# A Nanobody Interface on Enterococcal S18-Alanine N-Acetyltransferase

The surface covered by the binder lay mainly across the β-strands of ribosomal protein S18-alanine N-acetyltransferase from Enterococcus, extending onto nearby loops and a helical margin. It mixed aromatic and aliphatic side chains with charges of both signs. All structures and binding outcomes described here were computed, not measured.

Target sequence: MKNKLTLRRYYKHEEPTCLYELAAASYGQSPWRLDQFADDLRGERSLYFVAELAETSSPVGFISCHQILDEVEITNLAVHPSWSRQGIAKALLATLFATVASGEQLTKVFLEVRMSNEKAQQLYLGRGFEEISRRKHYYENPAEDALIMCKILPKLP

The starting binder was a nanobody (VHH) of 121 residues: QVQLVESGGGLVQAGGSLRLSCAASGFLGILNIMAWYRQAPGKEREWVAAIRSVGGDPRYADSVKGRFTISRDNAKNTVYLQMNSLKPEDTAVYYCNVDNRGPGEPFGDYWGQGTQVTVSA

Predicted starting complex, target first:
């Protein structure tokens, strides 16, 4: 990464607006309304991490997940397009993995992705995710198959 | 919206067995987690077992390991709890739960109405 970044936990008391704006910028349209981000951020099972520019504290990306026991599902991974291809998504994934890895059990990290989203699939494959399932006609607008991927984290030493 | 209906509860003597079922109706996302909880009178609701729709191993509370088995039939959107070697301490209302989302949606948490299990000494 060429610019200095801070990767940190984003807590339930913080404002949800930047999450909505980053998602809208990254996906072209936010998958969730602002109030849905607010509710999810305050949820007991949710974990959020943001990447910020160290100089300005400006948020440039985030990752969110939902954790139950040793199973984690990534719900969003968004990087502002102006900061793409600088390893931010990779750094957000690494921060998530380091946080949810366990010394007691093998943590499984899951996600679902559109079959047409080859860029995201290559990112996840490069980070050790594997395809474990497909579901026909899962997504709408447009109708599309889903790919289910899983990464098994090594135990903490 | 997801609706959950439990069945299979009843009265059984200690050492006996029961099999609970929970049928889900409505949309279940690919990566949902179905679980059983229980609540004895005057006590807090406690987690019993859980199983993910895809790729996850069954998980159990320590108090039921080796005696209870959770399984699911994804074609029927139904989760089962096989309860063996039942003890009076297992007496509770058993609730079905699903942690679920639609494609690209936030998670929602859904509960059944519960089914009574009574284990007599």
């Amino acid at each position: 990464m060429k610019n200095k970044l801070t990767l940190r936990r984003y807590y339930k008391h913080e404002e949800p607006t930047c999450l909505y704006e980053l998602a809208a910028a990254s996906y072209g349209q936010s998958p969730w309304r602002l109030d849905q981000f607010a509710d999810d951020l305050r949820g007991e099972r949710s974990l959020y991490f943001v990447a910020e520019l160290a100089e300005t504290s400006s948020p440039v990306g985030f990752i969110s997940c939902h954790q139950i026991l040793d199973e984690v599902e990534i719900t969003n991974l968004a990087v502002h397009p102006s900061w793409s291809r600088q390893g931010i998504a990779k750094a957000l994934l690494a921060t998530l993995f380091a946080t949810v890895a366990s010394g007691e059990q093998l943590t499984k990290v899951f996600l679902e992705v559109r079959m047409s989203n080859e860029k995201a699939q290559q990112l996840y494959l490069g980070r050790g995710f594997e395809e474990i399932s497909r579901r026909k006609h899962y997504y709408e607008n447009p109708a599309e198959d889903a790919l289910i991927m899983c990464k098994i984290l090594p135990k903490l030493p | 919206q997801v609706q959950l209906v439990e069945s299979g509860g009843g009265l059984v003597q200690a050492g006996g067995s029961l099999r609970l079922s929970c049928a889900a109706s409505g949309f279940l996302g690919i990566l949902n987690i179905m679980a059983w909880y229980r609540q004895a009178p005057g006590k807090e609701r406690e987690w019993v077992a859980a199983i993910r729709s895809v790729g996850g191993d069954p998980r159990y509370a320590d108090s039921v390991k080796g005696r209870f088995t959770i399984s699911r039939d994804n074609a029927k959107n139904t989760v089962y709890l096989q309860m063996n070697s039942l003890k009076p301490e297992d007496t509770a209302v058993y609730y079905c739960n699903v942690d679920n989302r639609g494609p690209g949606e936030p998670f929602g948490d859904y509960w059944g109405q519960g089914t009574q299990v009574t284990v007599s000494a």

Residues are numbered sequentially along each chain, not by an antibody scheme. In each round, a script mutated the parent, meaning the best design so far, and the variant was compared with it.

## The three binding loops

Round 1 changed F to I at position 27, L to E at position 31 and F to L at position 107. Predicted affinity decreased sharply, and the starting design remained the parent. In its CDR1, F27 had rested against target Y138 and L31 against target E73, F110, L111 and I148, while F107 in CDR3 met target H66, E73 and T75. The variant could not be docked with confidence. Placing a carboxylate among nonpolar groups and beside another acid was a plausible cost, although the mutations were not separated.

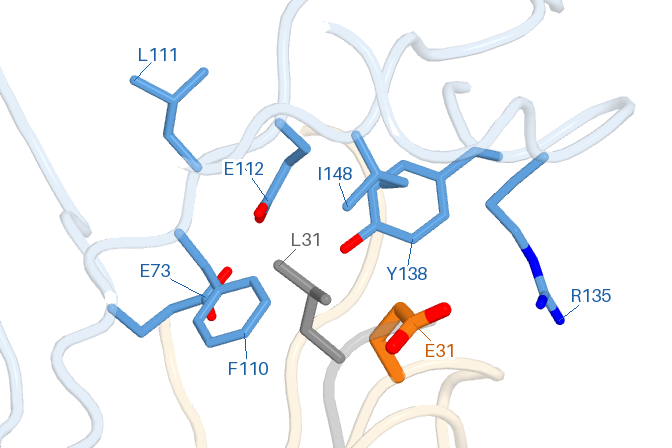
L to E at binder position 31, near target E73, F110, L111 and I148, with the old side chain gray, the new one orange and target residues blue. Throughout, dashed lines are the polar contacts of just the one model drawn; some don't hold up in repeat predictions, and the text doesn't count them.

Round 2 combined G to D at position 55, D to I at position 57 and F to P at position 107. The variant came out ahead in the prediction and became the parent. In CDR2, the backbone hydrogen bond from G55 and the salt bridge from D57, both to target K108, gave way to glancing contacts. In CDR3, P107 kept target H66 and T75 but exchanged E73 for W32. Binder N97 gained a hydrogen bond to target R45, while binder R52 lost its salt bridge to target E73. Proline pairs well with aromatic rings and stiffens loops, which may have offset the losses, but no single mutation could be credited.

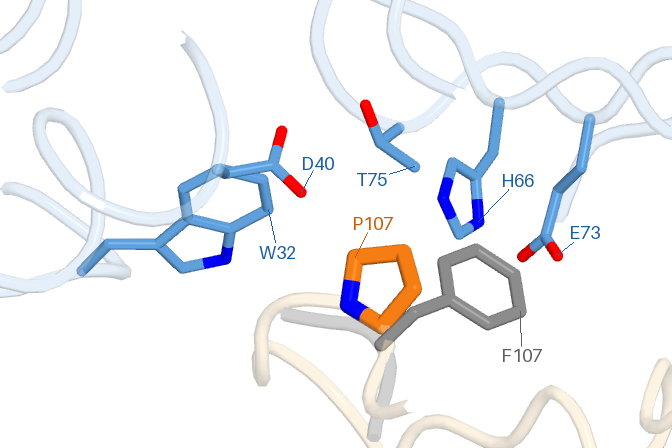
F to P at binder position 107, with target W32, H66, E73 and T75.

In round 3, I to W at position 57 and E to L at position 105 were predicted to impair binding severely, and both were discarded. Binder I57 had only grazed target K108, and binder E105, in CDR3, had only grazed target W32 and Q36. No reliable complex emerged, and such marginal contacts did not explain why.

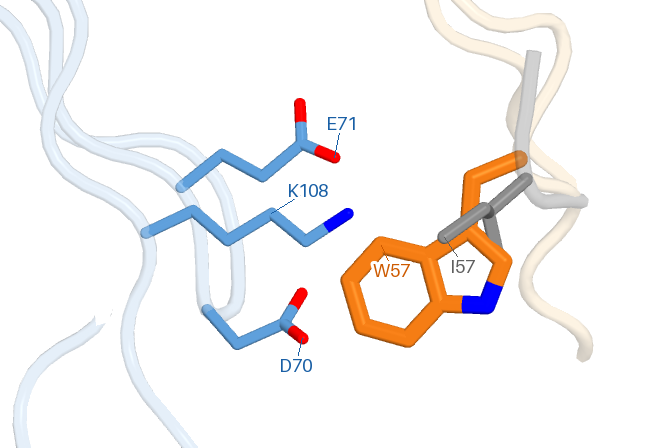
I to W at binder position 57, with the variant laid onto the parent's pose near target D70, E71 and K108.

Round 4 paired I to V at position 30 with R to G at position 59. This design fell far behind the parent in the prediction. In CDR1, I30 had lain against target R135, Y138 and I148; in CDR2, R59 had touched target L69 and formed a salt bridge with D70. Glycine could supply neither the reach nor the charge of arginine, a possible reason the variant had no dependable placement, though valine's share was unknown.

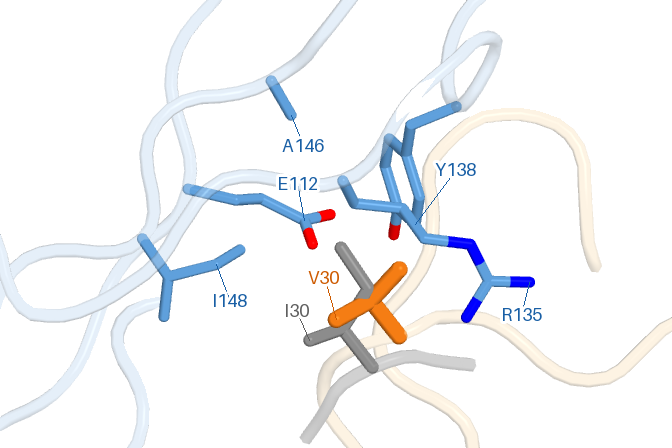
I to V at binder position 30, beside target R135, Y138 and I148.

## The aromatic margins at target W32 and Y138

Round 5 made a single mutation, P to M at position 106, which was expected to reduce affinity greatly and was not kept. This CDR3 proline had sat against target W32 and Q36. Methionine is also nonpolar, yet the binding mode became uncertain, suggesting that proline's compact ring or its restraint of the backbone mattered more than hydrophobicity alone.

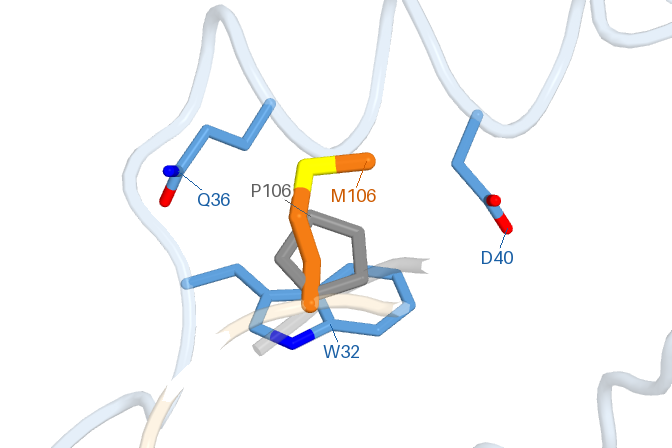
P to M at binder position 106, with target W32, Q36 and D40.

Round 6 introduced L to W at position 28, I to D at position 30 and P to Y at position 103. Predicted affinity dropped steeply, leaving the parent in place. In CDR1, L28 had brushed target R135 and I30 had occupied the adjoining patch, while P103 in CDR3 had lain against target Y138 and Y139. The variant lacked a credible pose. Added bulk, a charge near target I148 or a loosened CDR3 could each have contributed.

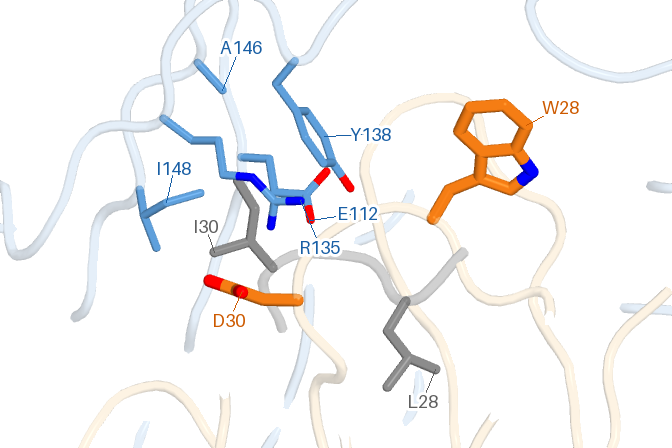
I to D at binder position 30 and L to W at position 28, with the variant laid onto the parent's pose near target R135, Y138 and I148.

For round 7, the mutations were L to Q at position 28 and I to L at position 30. Together they were predicted to impair binding heavily and were dropped. The model no longer placed the binder reliably. Since binder L28 had made little contact with target R135, and leucine preserved the size and nonpolar character of I30, the contacts offered no clear explanation.

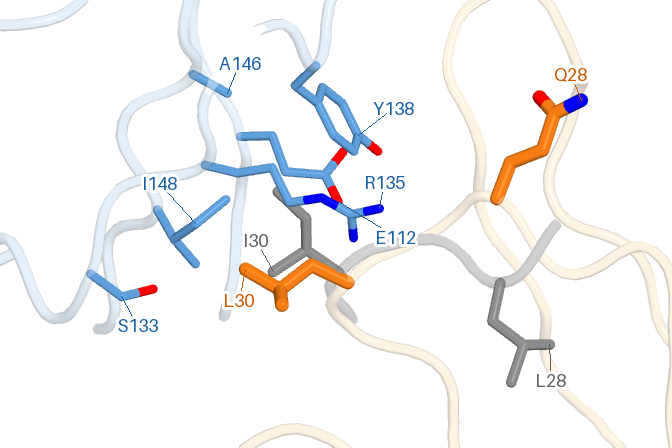
I to L at binder position 30 and L to Q at position 28, near target R135, Y138 and I148.

## The strands bearing target I68 and E73

Round 8 changed I to Y at position 33 and R to L at position 101. The pair came out far behind in the prediction and went no further. In CDR1, I33 had contacted target I68; in CDR3, R101 had formed salt bridges with target E73 and E112 and leaned on T75. Leucine would leave those acids without their partner, and tyrosine might fit poorly against I68. Either could account for the absence of a trustworthy complex.

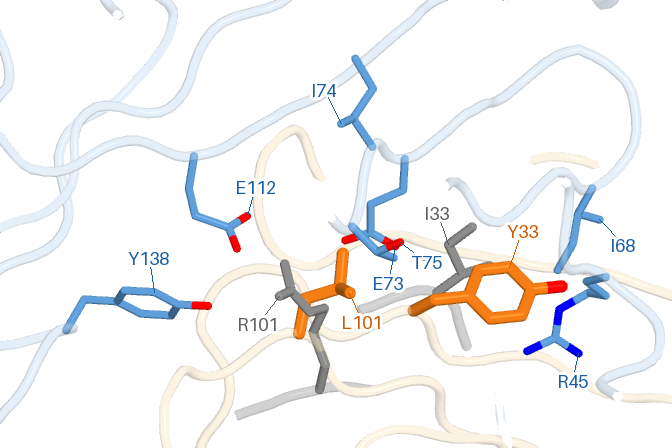
R to L at binder position 101 and I to Y at position 33, with target I68, E73, T75 and E112.

Round 9 tested I to P at position 33 alone. It was expected to reduce affinity substantially, so isoleucine stayed. No well-defined pose replaced the one in which binder I33 met target I68. The site probably favored a branched aliphatic side chain on an ordinary backbone, which neither proline nor the earlier tyrosine provided.

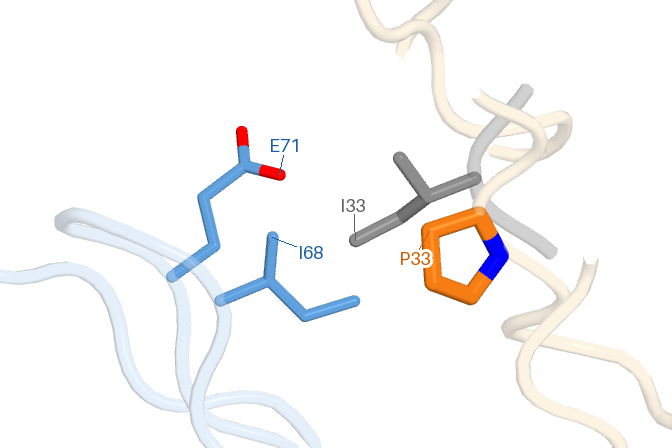
I to P at binder position 33, beside target I68 and E71.

## The face around target F110, I148 and Y138

Round 10 brought together L to E at position 28, I to E at position 30 and L to I at position 31. Predicted affinity decreased markedly, and the parent was retained. Binder I30 and L31 had both covered target I148, with L31 also reaching F110. The variant's position was unresolved. New acids might have paired with target R135, but they also added charge near target E112 and a nonpolar patch, while isoleucine altered the shape at position 31.

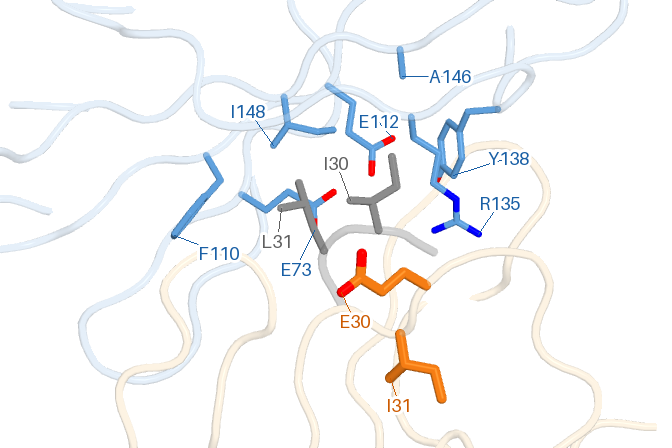
I to E at binder position 30 and L to I at position 31, with the variant laid onto the parent's pose near target F110, E112, R135 and I148.

Round 11 substituted I to M at position 30 and L to F at position 31. The prediction put this design far behind, and it was set aside without a convincing binding mode. Both side chains remained nonpolar, so the patch around target F110 and I148 appeared to need a particular fit as well as hydrophobicity.

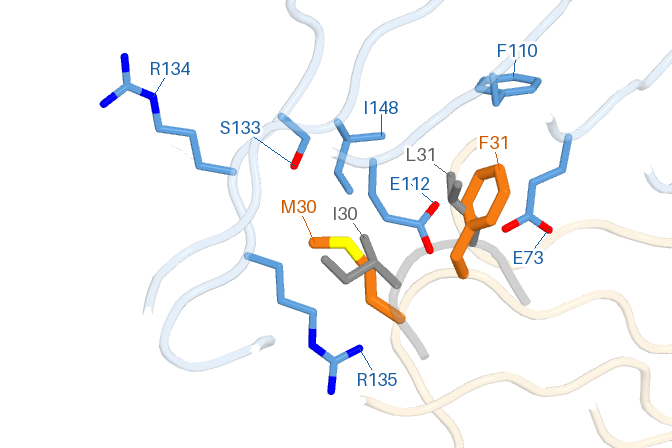
L to F at binder position 31 and I to M at position 30, near target E73, F110, R135 and I148.

In round 12, G to L at position 29 and V to K at position 54 were expected to reduce affinity considerably; neither was adopted. G29 in CDR1 had skimmed target R135 and Y138, and V54 in CDR2 had rested on target I132. The complex was not confidently modelled. Losing glycine may have strained CDR1, and lysine brought charge to a nonpolar contact.

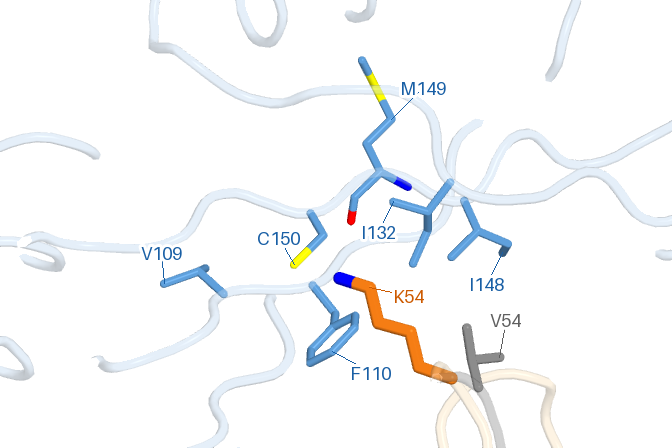
V to K at binder position 54, with the variant laid onto the parent's pose near target F110, I132 and I148.

Round 13 changed only P to A at position 103. The mutation was predicted to impair binding greatly and was rejected. Binder P103 had nestled against target Y138 and Y139, whereas the alanine variant had no secure pose. As tyrosine had also featured in an unfavorable design, proline's ring and rigidity seemed more relevant than size alone.

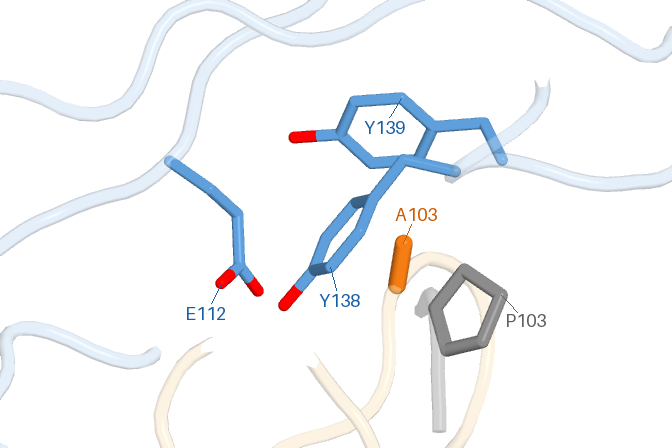
P to A at binder position 103, with target E112, Y138 and Y139.

Round 14 changed only I to A at position 30. Predicted affinity increased, and this variant became the parent. Binder A30 retained the contacts with target R135, Y138 and I148 and added a backbone hydrogen bond to Y138. Elsewhere, binder R59 stopped packing against target D70, and binder N97 lost its hydrogen bond to target R45. The small side chain plausibly let CDR1 settle closer. Every larger replacement had appeared in an unfavorable design, though always with other mutations.

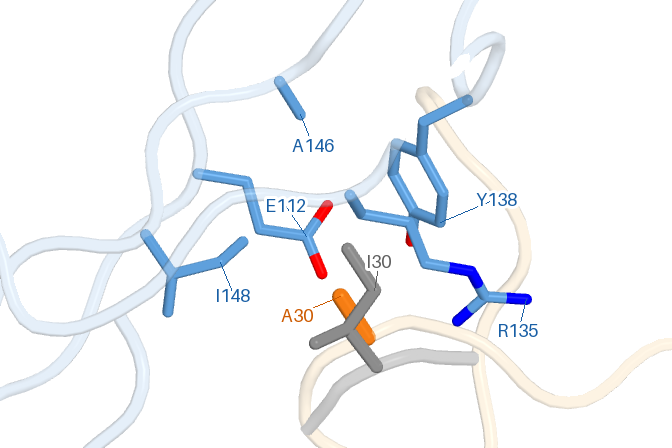
I to A at binder position 30, beside target R135, Y138 and I148.

## The surface from target F110 to H66 and R45

Round 15 combined L to I at position 31, I to V at position 57 and P to L at position 107. It came out behind in the prediction, so the parent stood. The binder shifted, and its I31 merely grazed target R135, whereas L31 had contacted target E73, F110, L111, E112 and I148. Binder V57 had no persistent partner, and binder L107 met target W32 and Q36 but left H66 and T75.

CDR1 also lost its packing and hydrogen bond at target Y138 and its hydrogen bond to target R135. Binder N32 and I33 gained contacts with target E112 and E73, respectively, but binder E44 approached the like-charged target E44. The loss of CDR1 anchoring was a likely cost, although the mutation behind the shift was not isolated.

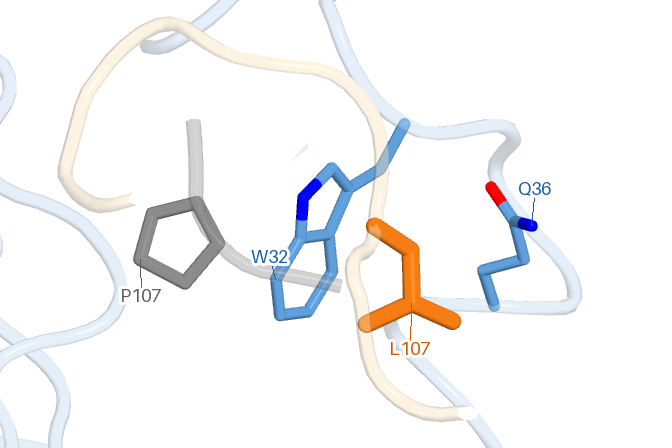
P to L at binder position 107, with the parent laid onto the new pose near target W32 and Q36.

Round 16 changed D to H at position 99 and D to E at position 109, both in CDR3. The pair was expected to enhance affinity and was carried forward. Binder H99 gave up the salt bridge to target R45 but kept the hydrogen bond to target H66 and the packing against H66 and I68. Binder E109 preserved its own salt bridge to R45 and now also lay against that residue. Binder R101 gained a hydrogen bond to the backbone of target T75 while losing its salt bridge to target E112. Glutamate's longer reach may have served R45 while histidine suited the less charged site nearby, but their contributions were not separated.

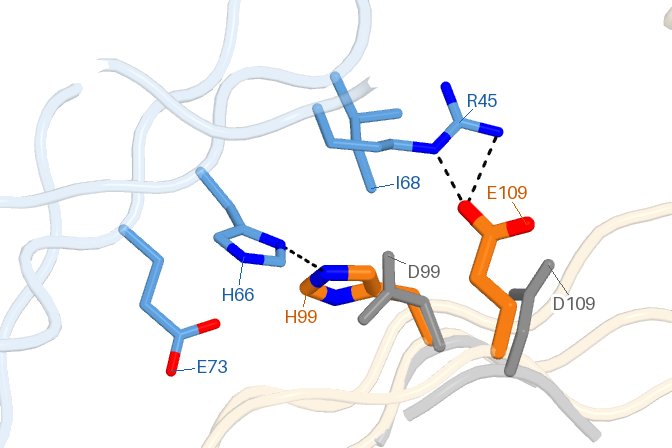
D to H at binder position 99 and D to E at position 109, with target R45, H66, I68 and E73.

## The interface as a whole

The round 16 design was the best overall, with a confidently modelled interface and a large predicted gain over the start. It carried binder A30, D55, I57, H99, P107 and E109.

Final sequence: QVQLVESGGGLVQAGGSLRLSCAASGFLGALNIMAWYRQAPGKEREWVAAIRSVDGIPRYADSVKGRFTISRDNAKNTVYLQMNSLKPEDTAVYYCNVHNRGPGEPPGEYWGQGTQVTVSA

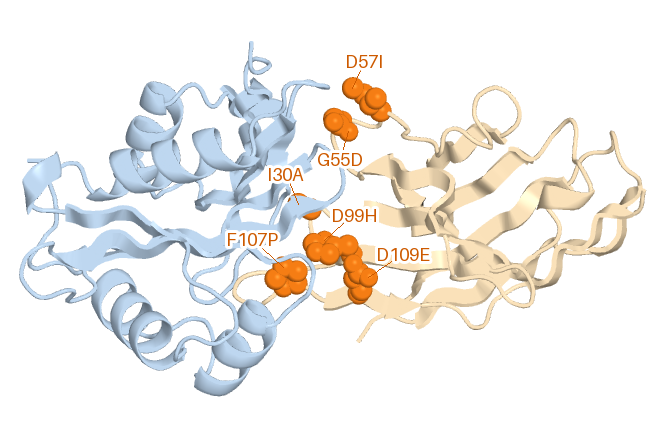
The final complex, with the target pale blue, the binder pale orange and side chains that differ from the start shown as orange spheres.

On the nonpolar face, the predictions favored a small residue at binder position 30, with alanine permitting a backbone hydrogen bond to target Y138. Leucine at binder position 31 covered target F110 and I148, and branched aliphatic residues at positions 33 and 54 met target I68 and I132. At the aromatic margins, the predictions favored prolines: binder P103 against target Y138 and Y139, and binder P106 and P107 against target W32.

Complementary charges completed the modelled interface. Binder R52 paired with target E71 and E73, binder R59 with target D70 and E71, and binder R101 with target E73. Binder D55 paired with target K108, despite lying near the like-charged target E71, while binder E109 engaged target R45 and binder H99 hydrogen-bonded to target H66.

The clearest changes to avoid, each tested alone, were proline at binder position 33, alanine at 103 and methionine at 106. With less certainty, because the mutations came in combinations, the predictions also disfavored added bulk or acidic side chains in CDR1, any replacement tried for binder L31, and removal of the arginines facing the target's acids.